An antibody Fv against a y4mF family transcriptional regulator

A phenylalanine on a loop between helices marks this site on a y4mF family transcriptional regulator from Bacillaceae, and both antibody chains close around it. Every structure and outcome here is a model's prediction, untested by experiment.

The target sequence: MNNDGRKHELVNQAIEDFGGLLQDYRRKYFLTLEDMASLVGCSASYIHRIEHGKRNPEIDFRIKVLTMGMNWSTERVYLFLEEVIYREQKRKAE

The starting Fv: VH: EVHLVESGGALVKPGGSLKLSCAASGFISERDPRSWVRQTPDKRLEWVATINLVNSRGYYPDSVKGQFTISRDNAKNTLYLQMSSLKSEDTAMYYCSILDTDGDVYWGQGTSVTVSS VL: DVLMTQTPLSLPVSLGDQASISCKSSQSLVDSSGSNFLEWYLQKPGQSPKLLVYKASKLASGVPDRFSGSGSGTDFTLKISRVEAEDLGTYYCFQGLEGQPAFGGGTKLEIK

The two are predicted to dock like this:
Amino acid sequence: MNNDGRKHELVNQAIEDFGGLLQDYRRKYFLTLEDMASLVGCSASYIHRIEHGKRNPEIDFRIKVLTMGMNWSTERVYLFLEEVIYREQKRKAE
Amino acid sequence: EVHLVESGGALVKPGGSLKLSCAASGFISERDPRSWVRQTPDKRLEWVATINLVNSRGYYPDSVKGQFTISRDNAKNTLYLQMSSLKSEDTAMYYCSILDTDGDVYWGQGTSVTVSS
Amino acid sequence: DVLMTQTPLSLPVSLGDQASISCKSSQSLVDSSGSNFLEWYLQKPGQSPKLLVYKASKLASGVPDRFSGSGSGTDFTLKISRVEAEDLGTYYCFQGLEGQPAFGGGTKLEIK
Repeated sequence: MNNDGRKHELVNQAIEDFGGLLQDYRRKYFLTLEDMASLVGCSASYIHRIEHGKRNPEIDFRIKVLTMGMNWSTERVYLFLEEVIYREQKRKAE
Repeated sequence: EVHLVESGGALVKPGGSLKLSCAASGFISERDPRSWVRQTPDKRLEWVATINLVNSRGYYPDSVKGQFTISRDNAKNTLYLQMSSLKSEDTAMYYCSILDTDGDVYWGQGTSVTVSS
Repeated sequence: DVLMTQTPLSLPVSLGDQASISCKSSQSLVDSSGSNFLEWYLQKPGQSPKLLVYKASKLASGVPDRFSGSGSGTDFTLKISRVEAEDLGTYYCFQGLEGQPAFGGGTKLEIK
């Protein structure tokens, strides 16, 4: 059960530092910018901009990257969406 | 659970060739990278090859580039390391490993290669 | 190539002691997002290595919280707050930059 809490670290990074998460994955998994772009269906230049904070993609494109590019399971995507919704509700309540 | 079994290690003479195999079982993504890591007699660990299964490209350190070739049998879940022009410095326990989608690393038990006259 | 230097090479302890292991890299392991690409592995006798820590300070799944990683840039530390028998073995730091993975020389944690 405590290990489930640590699975949220990647989800939090996907919200707070998507570019860093993407670059970490690509480097760790031996993927070039062109490899990732091919998996996601976009340009290598766009991947580069996301990784360096020059582009902040919308949630729907983040899901495409997480699933098609980073091979996230449906369960992890659900946790990501749940956290996004939770944070938006907290912000509105403030 | 992922289970990895290396085989093909042997005693070979300097200049010889050897092909190592790694059979994998359990749930493994087709895209997860596969690697070979060796442990020399002094217990140092050395990465020697990775294959990126998205483009089937092999990656190597300079110390073994041109000497080692990593490959995979697409029909079987088997990883290979072809070694040529072997030297005494290549004596080691050779492990295969897989990096899964969650970032966990699985290692086999290793296969022993000894290069000696 | 990135050189990884671990100290000490051998660390004799009594059970319950605190242990501290150092790793220095020849190049900064911080990327443009501020992440440290530094991992720690434990190889218990007769076993293959297992991941303990990733991104310098984050514990792998199932790793007890008596382990902690710290440091940034070129200087990193792994600490064990209270050594247990299951913690004995050889510890390796590791960095996985694109195409150039490298391990430290290892630190053997053993009973006095």

Numbering is sequential along each chain. Antibody residues are marked heavy or light, and all others are the target's. Each mutant is compared with the parent, the best design so far, and its substitutions are kept only if it does better.

What do heavy R31S and Y59W with light S33N and S35L do? The modelled interface deteriorates sharply. In CDR-H1, heavy Arg31 lay against Leu39 and Asn71 and hydrogen-bonded to the backbone of Met68 and Gly69, whereas the short serine bonds only to Asn71. Heavy Trp59 still meets Phe30, and the light positions stay peripheral, so the arginine's lost reach is a plausible cause.

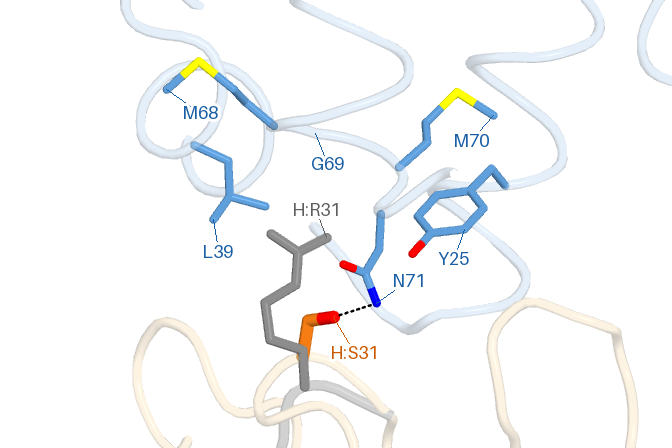
Heavy R31S near Leu39, Met68, Gly69 and Asn71, with the old side chain gray, the new one orange and target residues blue. Throughout, dashed lines are the polar contacts of just the one model drawn; the text follows the consensus of the predictions, so the two can differ.

How does heavy L53F fare in CDR-H2? Predicted binding is weaker. The ring reaches Leu39, which the leucine did not, but heavy Arg31 leaves that residue and heavy Gly103 loses its backbone hydrogen bond to Tyr29. In this parent, the new contact seems to displace existing ones.

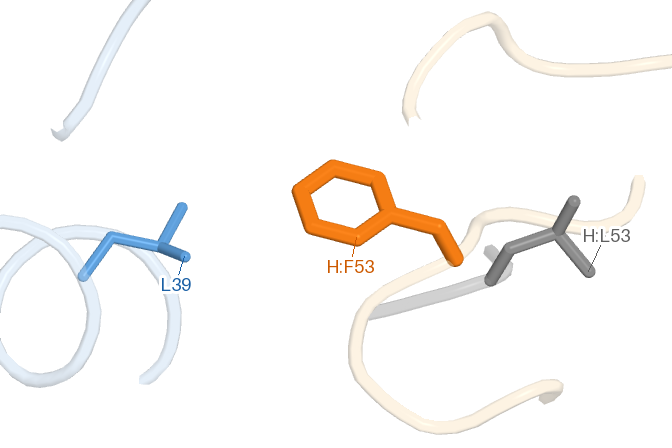
Heavy L53F beside Leu39.

What about heavy R31I, P33L, S56G and T101S? This mutant is inferior by the score. Heavy Leu33 adds contact with Phe30, and heavy Ser101 hydrogen-bonds to Asn71 and Arg76. However, heavy Ile31 has no polar group to replace the arginine's bonds to the target backbone, which may outweigh those gains.

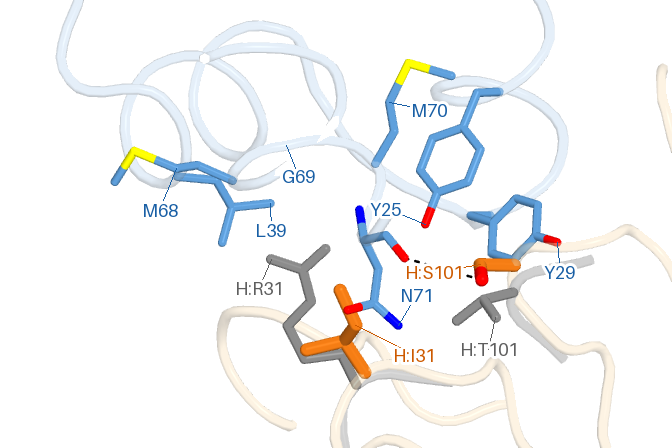
Heavy R31I and T101S near Tyr29, Met68, Gly69 and Asn71.

What follows from heavy L99E with light S32V and L97E? The Fv is predicted to bind much more weakly, and its pose shifts. In CDR-H3, heavy Glu99 trades leucine's packing against Lys28 and Tyr29 for a salt bridge and a hydrogen bond, while nearby backbone bonds to Tyr29 disappear. Light Glu97 also brings a negative charge close to Asp24, where repulsion is likely.

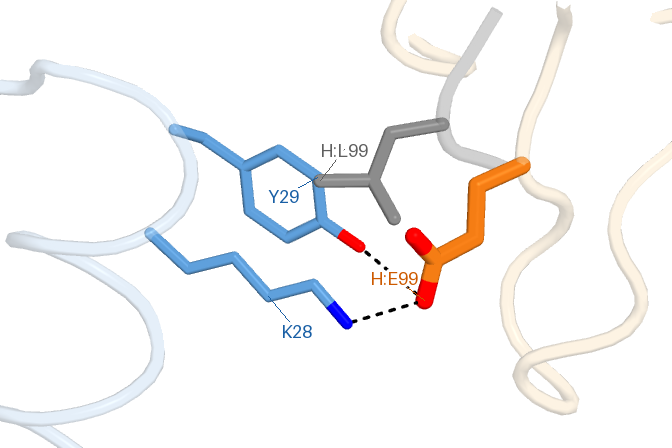
Heavy L99E beside Lys28 and Tyr29.

How do heavy P33F and T101M with light E98W compare? They are expected to reduce affinity greatly. Heavy Phe33 extends from Tyr29 to Phe30, and heavy Met101 spreads across Asn71, Trp72 and Arg76. Yet heavy Asn52 stops packing against Phe30 and heavy Asn55 releases Asp35, suggesting that the added bulk unsettles CDR-H2.

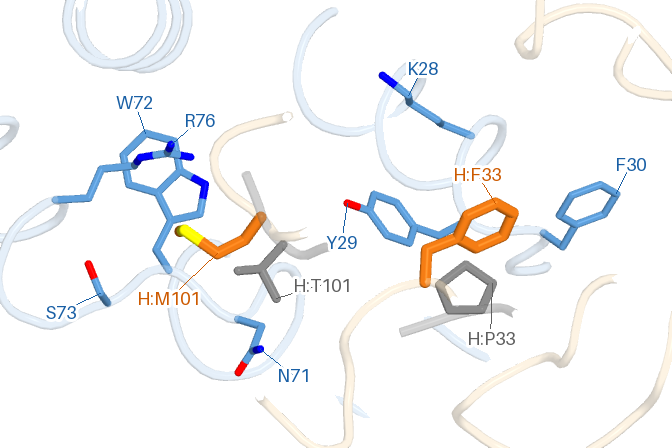
Heavy T101M and P33F near Tyr29, Phe30, Asn71, Trp72 and Arg76.

What happens with heavy T50L, N52I and L99Q plus light S32T? Predicted binding is far weaker, and the pose moves. Heavy Asn52 hydrogen-bonded to Asp35 and the Phe30 backbone, but isoleucine can do neither and rests on Tyr29. Heavy Gln99 replaces nonpolar packing with hydrogen bonds to Lys28 and Tyr29. Either exchange could contribute.

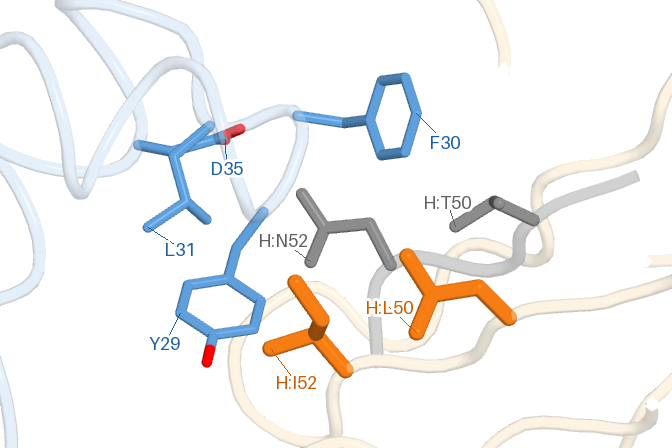
Heavy N52I and T50L near Tyr29, Phe30 and Asp35.

What is the effect of heavy L99I alone? The modelled interface deteriorates. Isoleucine still touches Lys28 and Tyr29, but heavy Asn52 no longer packs against Phe30. Branching closer to the backbone may fit less well, implying that shape matters here as well as hydrophobicity.

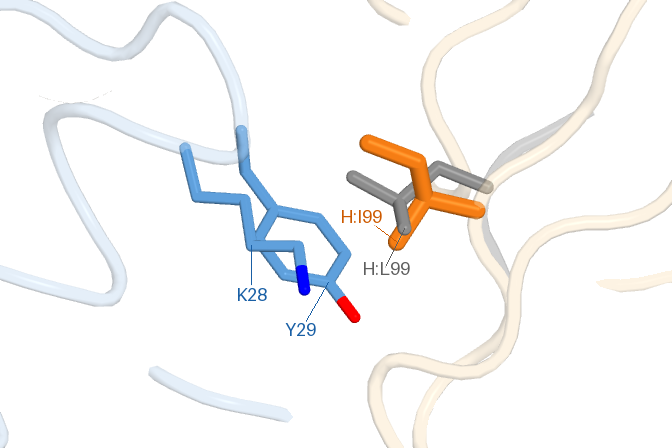
Heavy L99I beside Lys28 and Tyr29.

How does light D31N fare in CDR-L1? It is expected to enhance affinity, and this mutant becomes the parent. The aspartate sat near the like-charged Asp24, and the neutral amide turns that probable repulsion into a hydrogen bond. Light Ser32 also gains a bond to Gln23, and light Lys55 a salt bridge to Glu9.

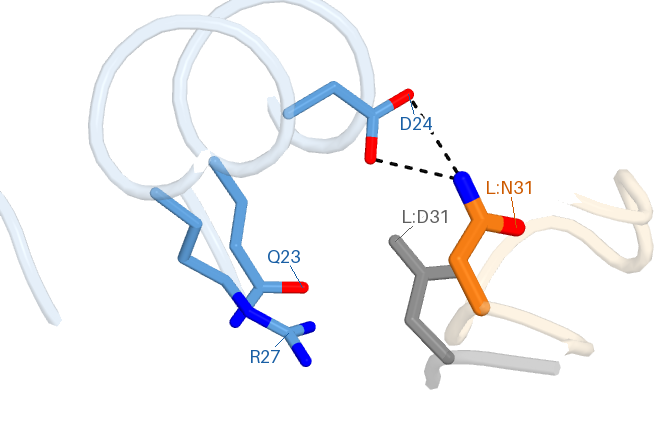
Light D31N near Gln23, Asp24 and Arg27.

What about light N31K, S33L, L97K and E98Q? The Fv is predicted to bind more weakly. Light Lys31 gives up the Asp24 bond and approaches Arg27, while light Lys97 sits near Lys28, both like-charge pairings. Light Gln98 loses the glutamate's salt bridge to Arg27, and light Leu33 the serine's bond to Asp17. This patch carries both charges, so added lysines probably find no easy place.

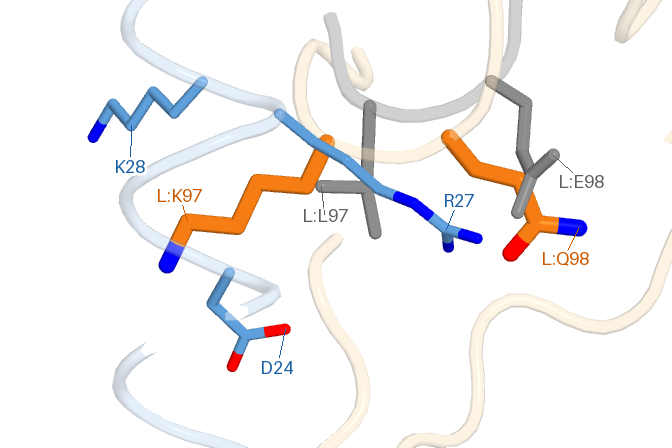
Light L97K and E98Q near Asp24, Arg27 and Lys28.

What comes of heavy D102S and G103L with light K55R? The result is inferior by the score. Heavy Ser102 reduces a salt bridge with Arg76 to a hydrogen bond, and heavy Leu103 lacks the glycine's backbone bond to Tyr29. Light Arg55 adds links to Asp24 and Gln13, apparently without compensating.

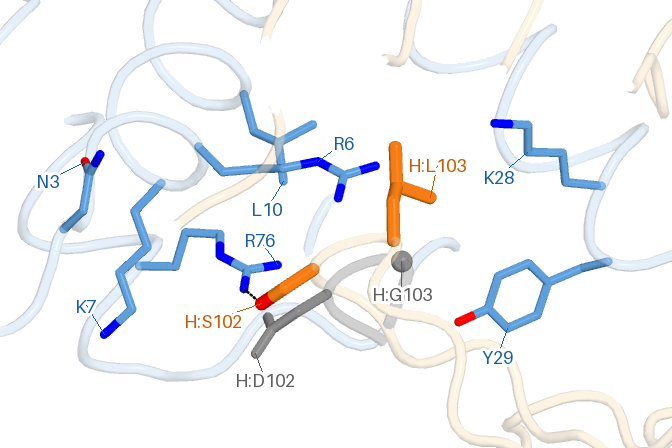
Heavy D102S and G103L near Arg6, Tyr29 and Arg76.

How do heavy D32Y, D100I and D104Y with light S61L perform? Predicted binding is weaker. Heavy Tyr32 and Ile100 find Lys28 and Arg27, respectively, but the backbone bond from heavy position 100 to Tyr29 goes, as does the salt bridge from heavy Asp104 to Arg6. The new packing seems a poor exchange for those polar links.

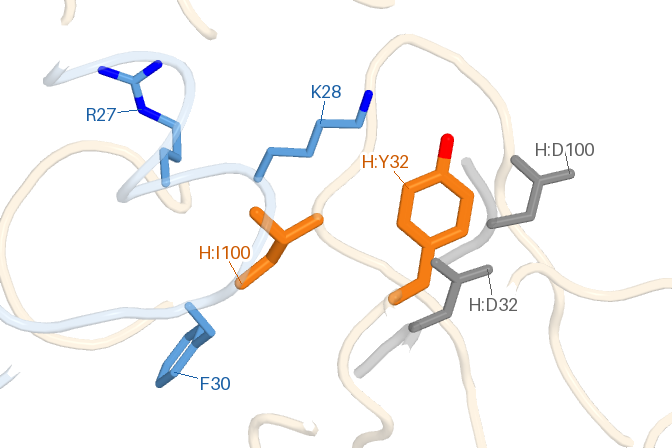
Heavy D100I and D32Y near Arg27, Lys28 and Phe30, with the old binder laid onto the new pose.

What do heavy R31T, D32F and N52S with light N31A do? The modelled interface deteriorates markedly. The smaller residues only graze the target, abandoning hydrogen bonds from heavy Arg31 to Met68, heavy Asn52 to Phe30 and Asp35, and light Asn31 to Asp24. These losses come together, so their shares cannot be separated.

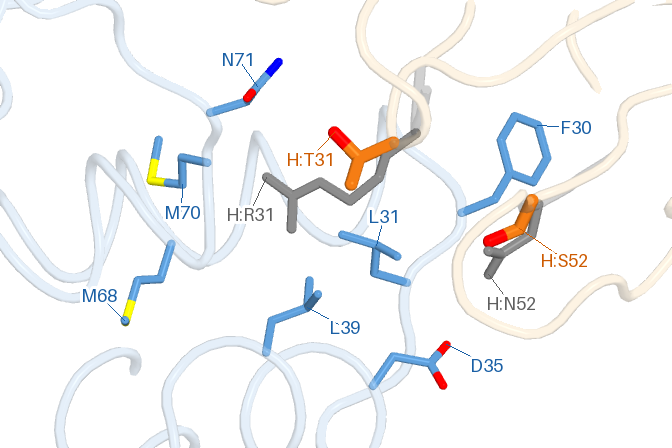
Heavy R31T and N52S near Phe30, Asp35, Met68 and Asn71.

And heavy P33N with light F37W and L97Q? Predicted binding is essentially unchanged, so the parent stays. Heavy Asn33 still touches Tyr29, and light Trp37 and Gln97 both hydrogen-bond to Asp24. Heavy Ser29 and Asn52 lose bonds to Asn71 and Phe30, respectively, perhaps cancelling the gain.

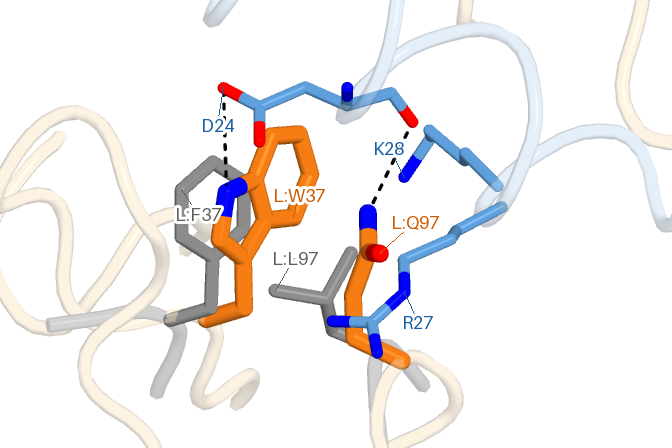
Light L97Q and F37W near Asp24, Arg27 and Lys28.

What happens with heavy L53F and T101I plus light G99N? The modelled interface improves, and all three are carried forward. Heavy Phe53 now covers both Leu31 and Leu39, heavy Ile101 exchanges Asn71 packing for a backbone bond to Tyr29, and light Asn99 reaches Phe30. Heavy Asp32 also bonds to Tyr29. Since heavy L53F alone did worse earlier, any benefit from it probably depends on its surroundings.

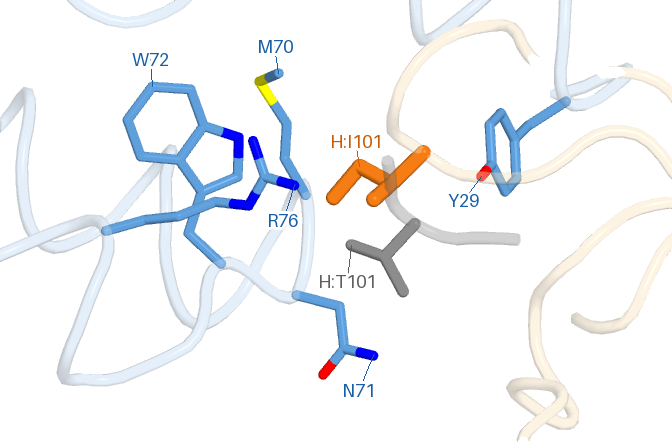
Heavy T101I near Tyr29, Asn71 and Trp72.

What does heavy P33I do by itself? It is expected to reduce affinity substantially. Isoleucine touches Tyr29 as proline did, but heavy Asp32 and Ile101 lose their hydrogen bonds to that tyrosine. The compact proline may let CDR-H1 and CDR-H3 settle around it in a way that larger hydrophobic residues do not.

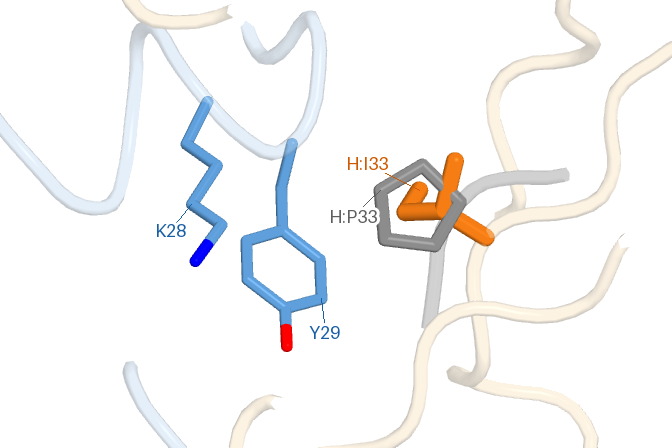
Heavy P33I beside Lys28 and Tyr29.

How about heavy F53L, Y59I and I101W with light S32D? The mutant is far inferior by the score. Heavy Leu53 loses contact with Leu31 and Leu39, heavy Ile59 offers Phe30 no aromatic ring, and light Asp32 drops the serine's bond to the Glu51 backbone. Heavy Trp101 does reach Leu10 and Arg76, and the contacts alone do not explain so large a decline.

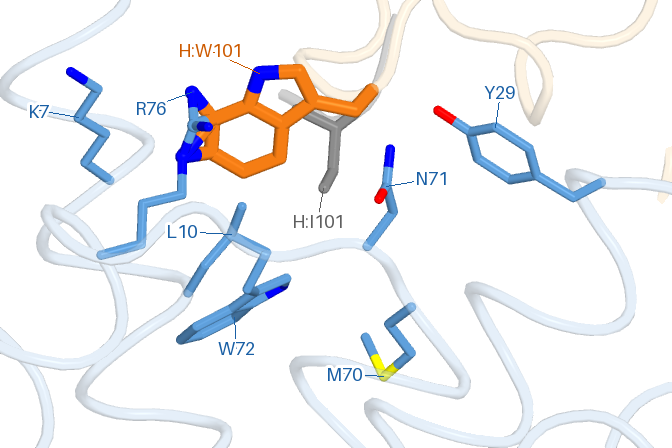
Heavy I101W near Leu10, Tyr29 and Arg76.

What follows from heavy G103Y with light A60N, L97S and E98T? The Fv is predicted to bind more tightly, and all four are kept. Where glycine hardly met the target, heavy Tyr103 lies against Lys28 and hydrogen-bonds to the Tyr25 backbone. Light Asn60 bonds to Asn3, and the salt bridge from light Glu39 to Lys28 returns. Together these seem to outweigh reduced packing on Arg27 and a lost salt bridge to Arg6.

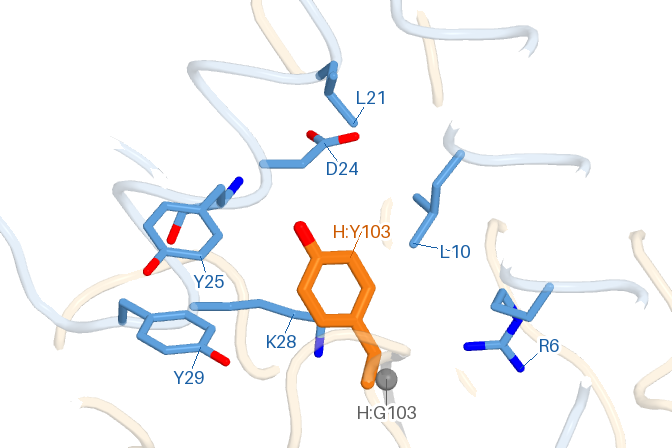
Heavy G103Y near Arg6, Tyr25 and Lys28.

That mutant is the best overall, with a confidently modelled interface and much stronger predicted binding than the start. It carries heavy L53F, T101I and G103Y and light D31N, A60N, L97S, E98T and G99N.

Its sequence: VH: EVHLVESGGALVKPGGSLKLSCAASGFISERDPRSWVRQTPDKRLEWVATINFVNSRGYYPDSVKGQFTISRDNAKNTLYLQMSSLKSEDTAMYYCSILDIDYDVYWGQGTSVTVSS VL: DVLMTQTPLSLPVSLGDQASISCKSSQSLVNSSGSNFLEWYLQKPGQSPKLLVYKASKLNSGVPDRFSGSGSGTDFTLKISRVEAEDLGTYYCFQGSTNQPAFGGGTKLEIK

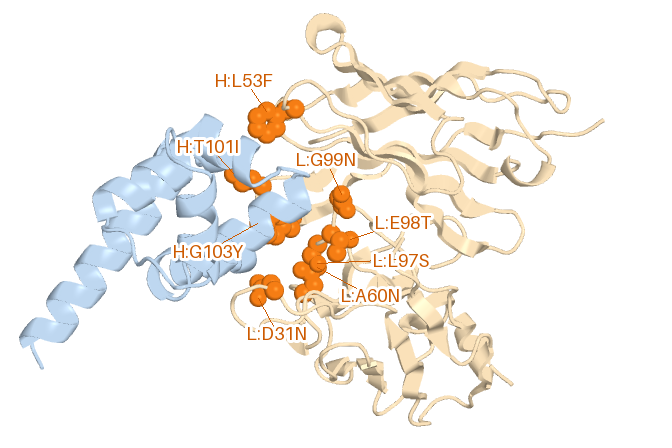
The final complex, with the target pale blue, the binder pale orange and side chains that differ from the start as orange spheres.

The predictions favor enclosing Phe30 with heavy Trp47, Thr50, Tyr59 and light Pro101, while an amide at heavy 52 bonds to its backbone. Lys28 and Tyr29 suit a compact proline at heavy 33, leucine at heavy 99 and backbone hydrogen bonds from CDR-H3. In the best combination, aromatic rings at heavy 103 and 53 cover Lys28 and the Leu31 and Leu39 patch, respectively.

Around this core, the models prefer a long hydrogen-bond donor at heavy 31 for the Met68 backbone, acids at heavy 102 and light 39 for Arg76 and Lys28, and a neutral amide at light 31 for Asp24. They disfavor like charges beside Asp24, Arg27 or Lys28, larger hydrophobic residues at heavy 33, and new packing that costs the hydrogen bonds to Tyr29.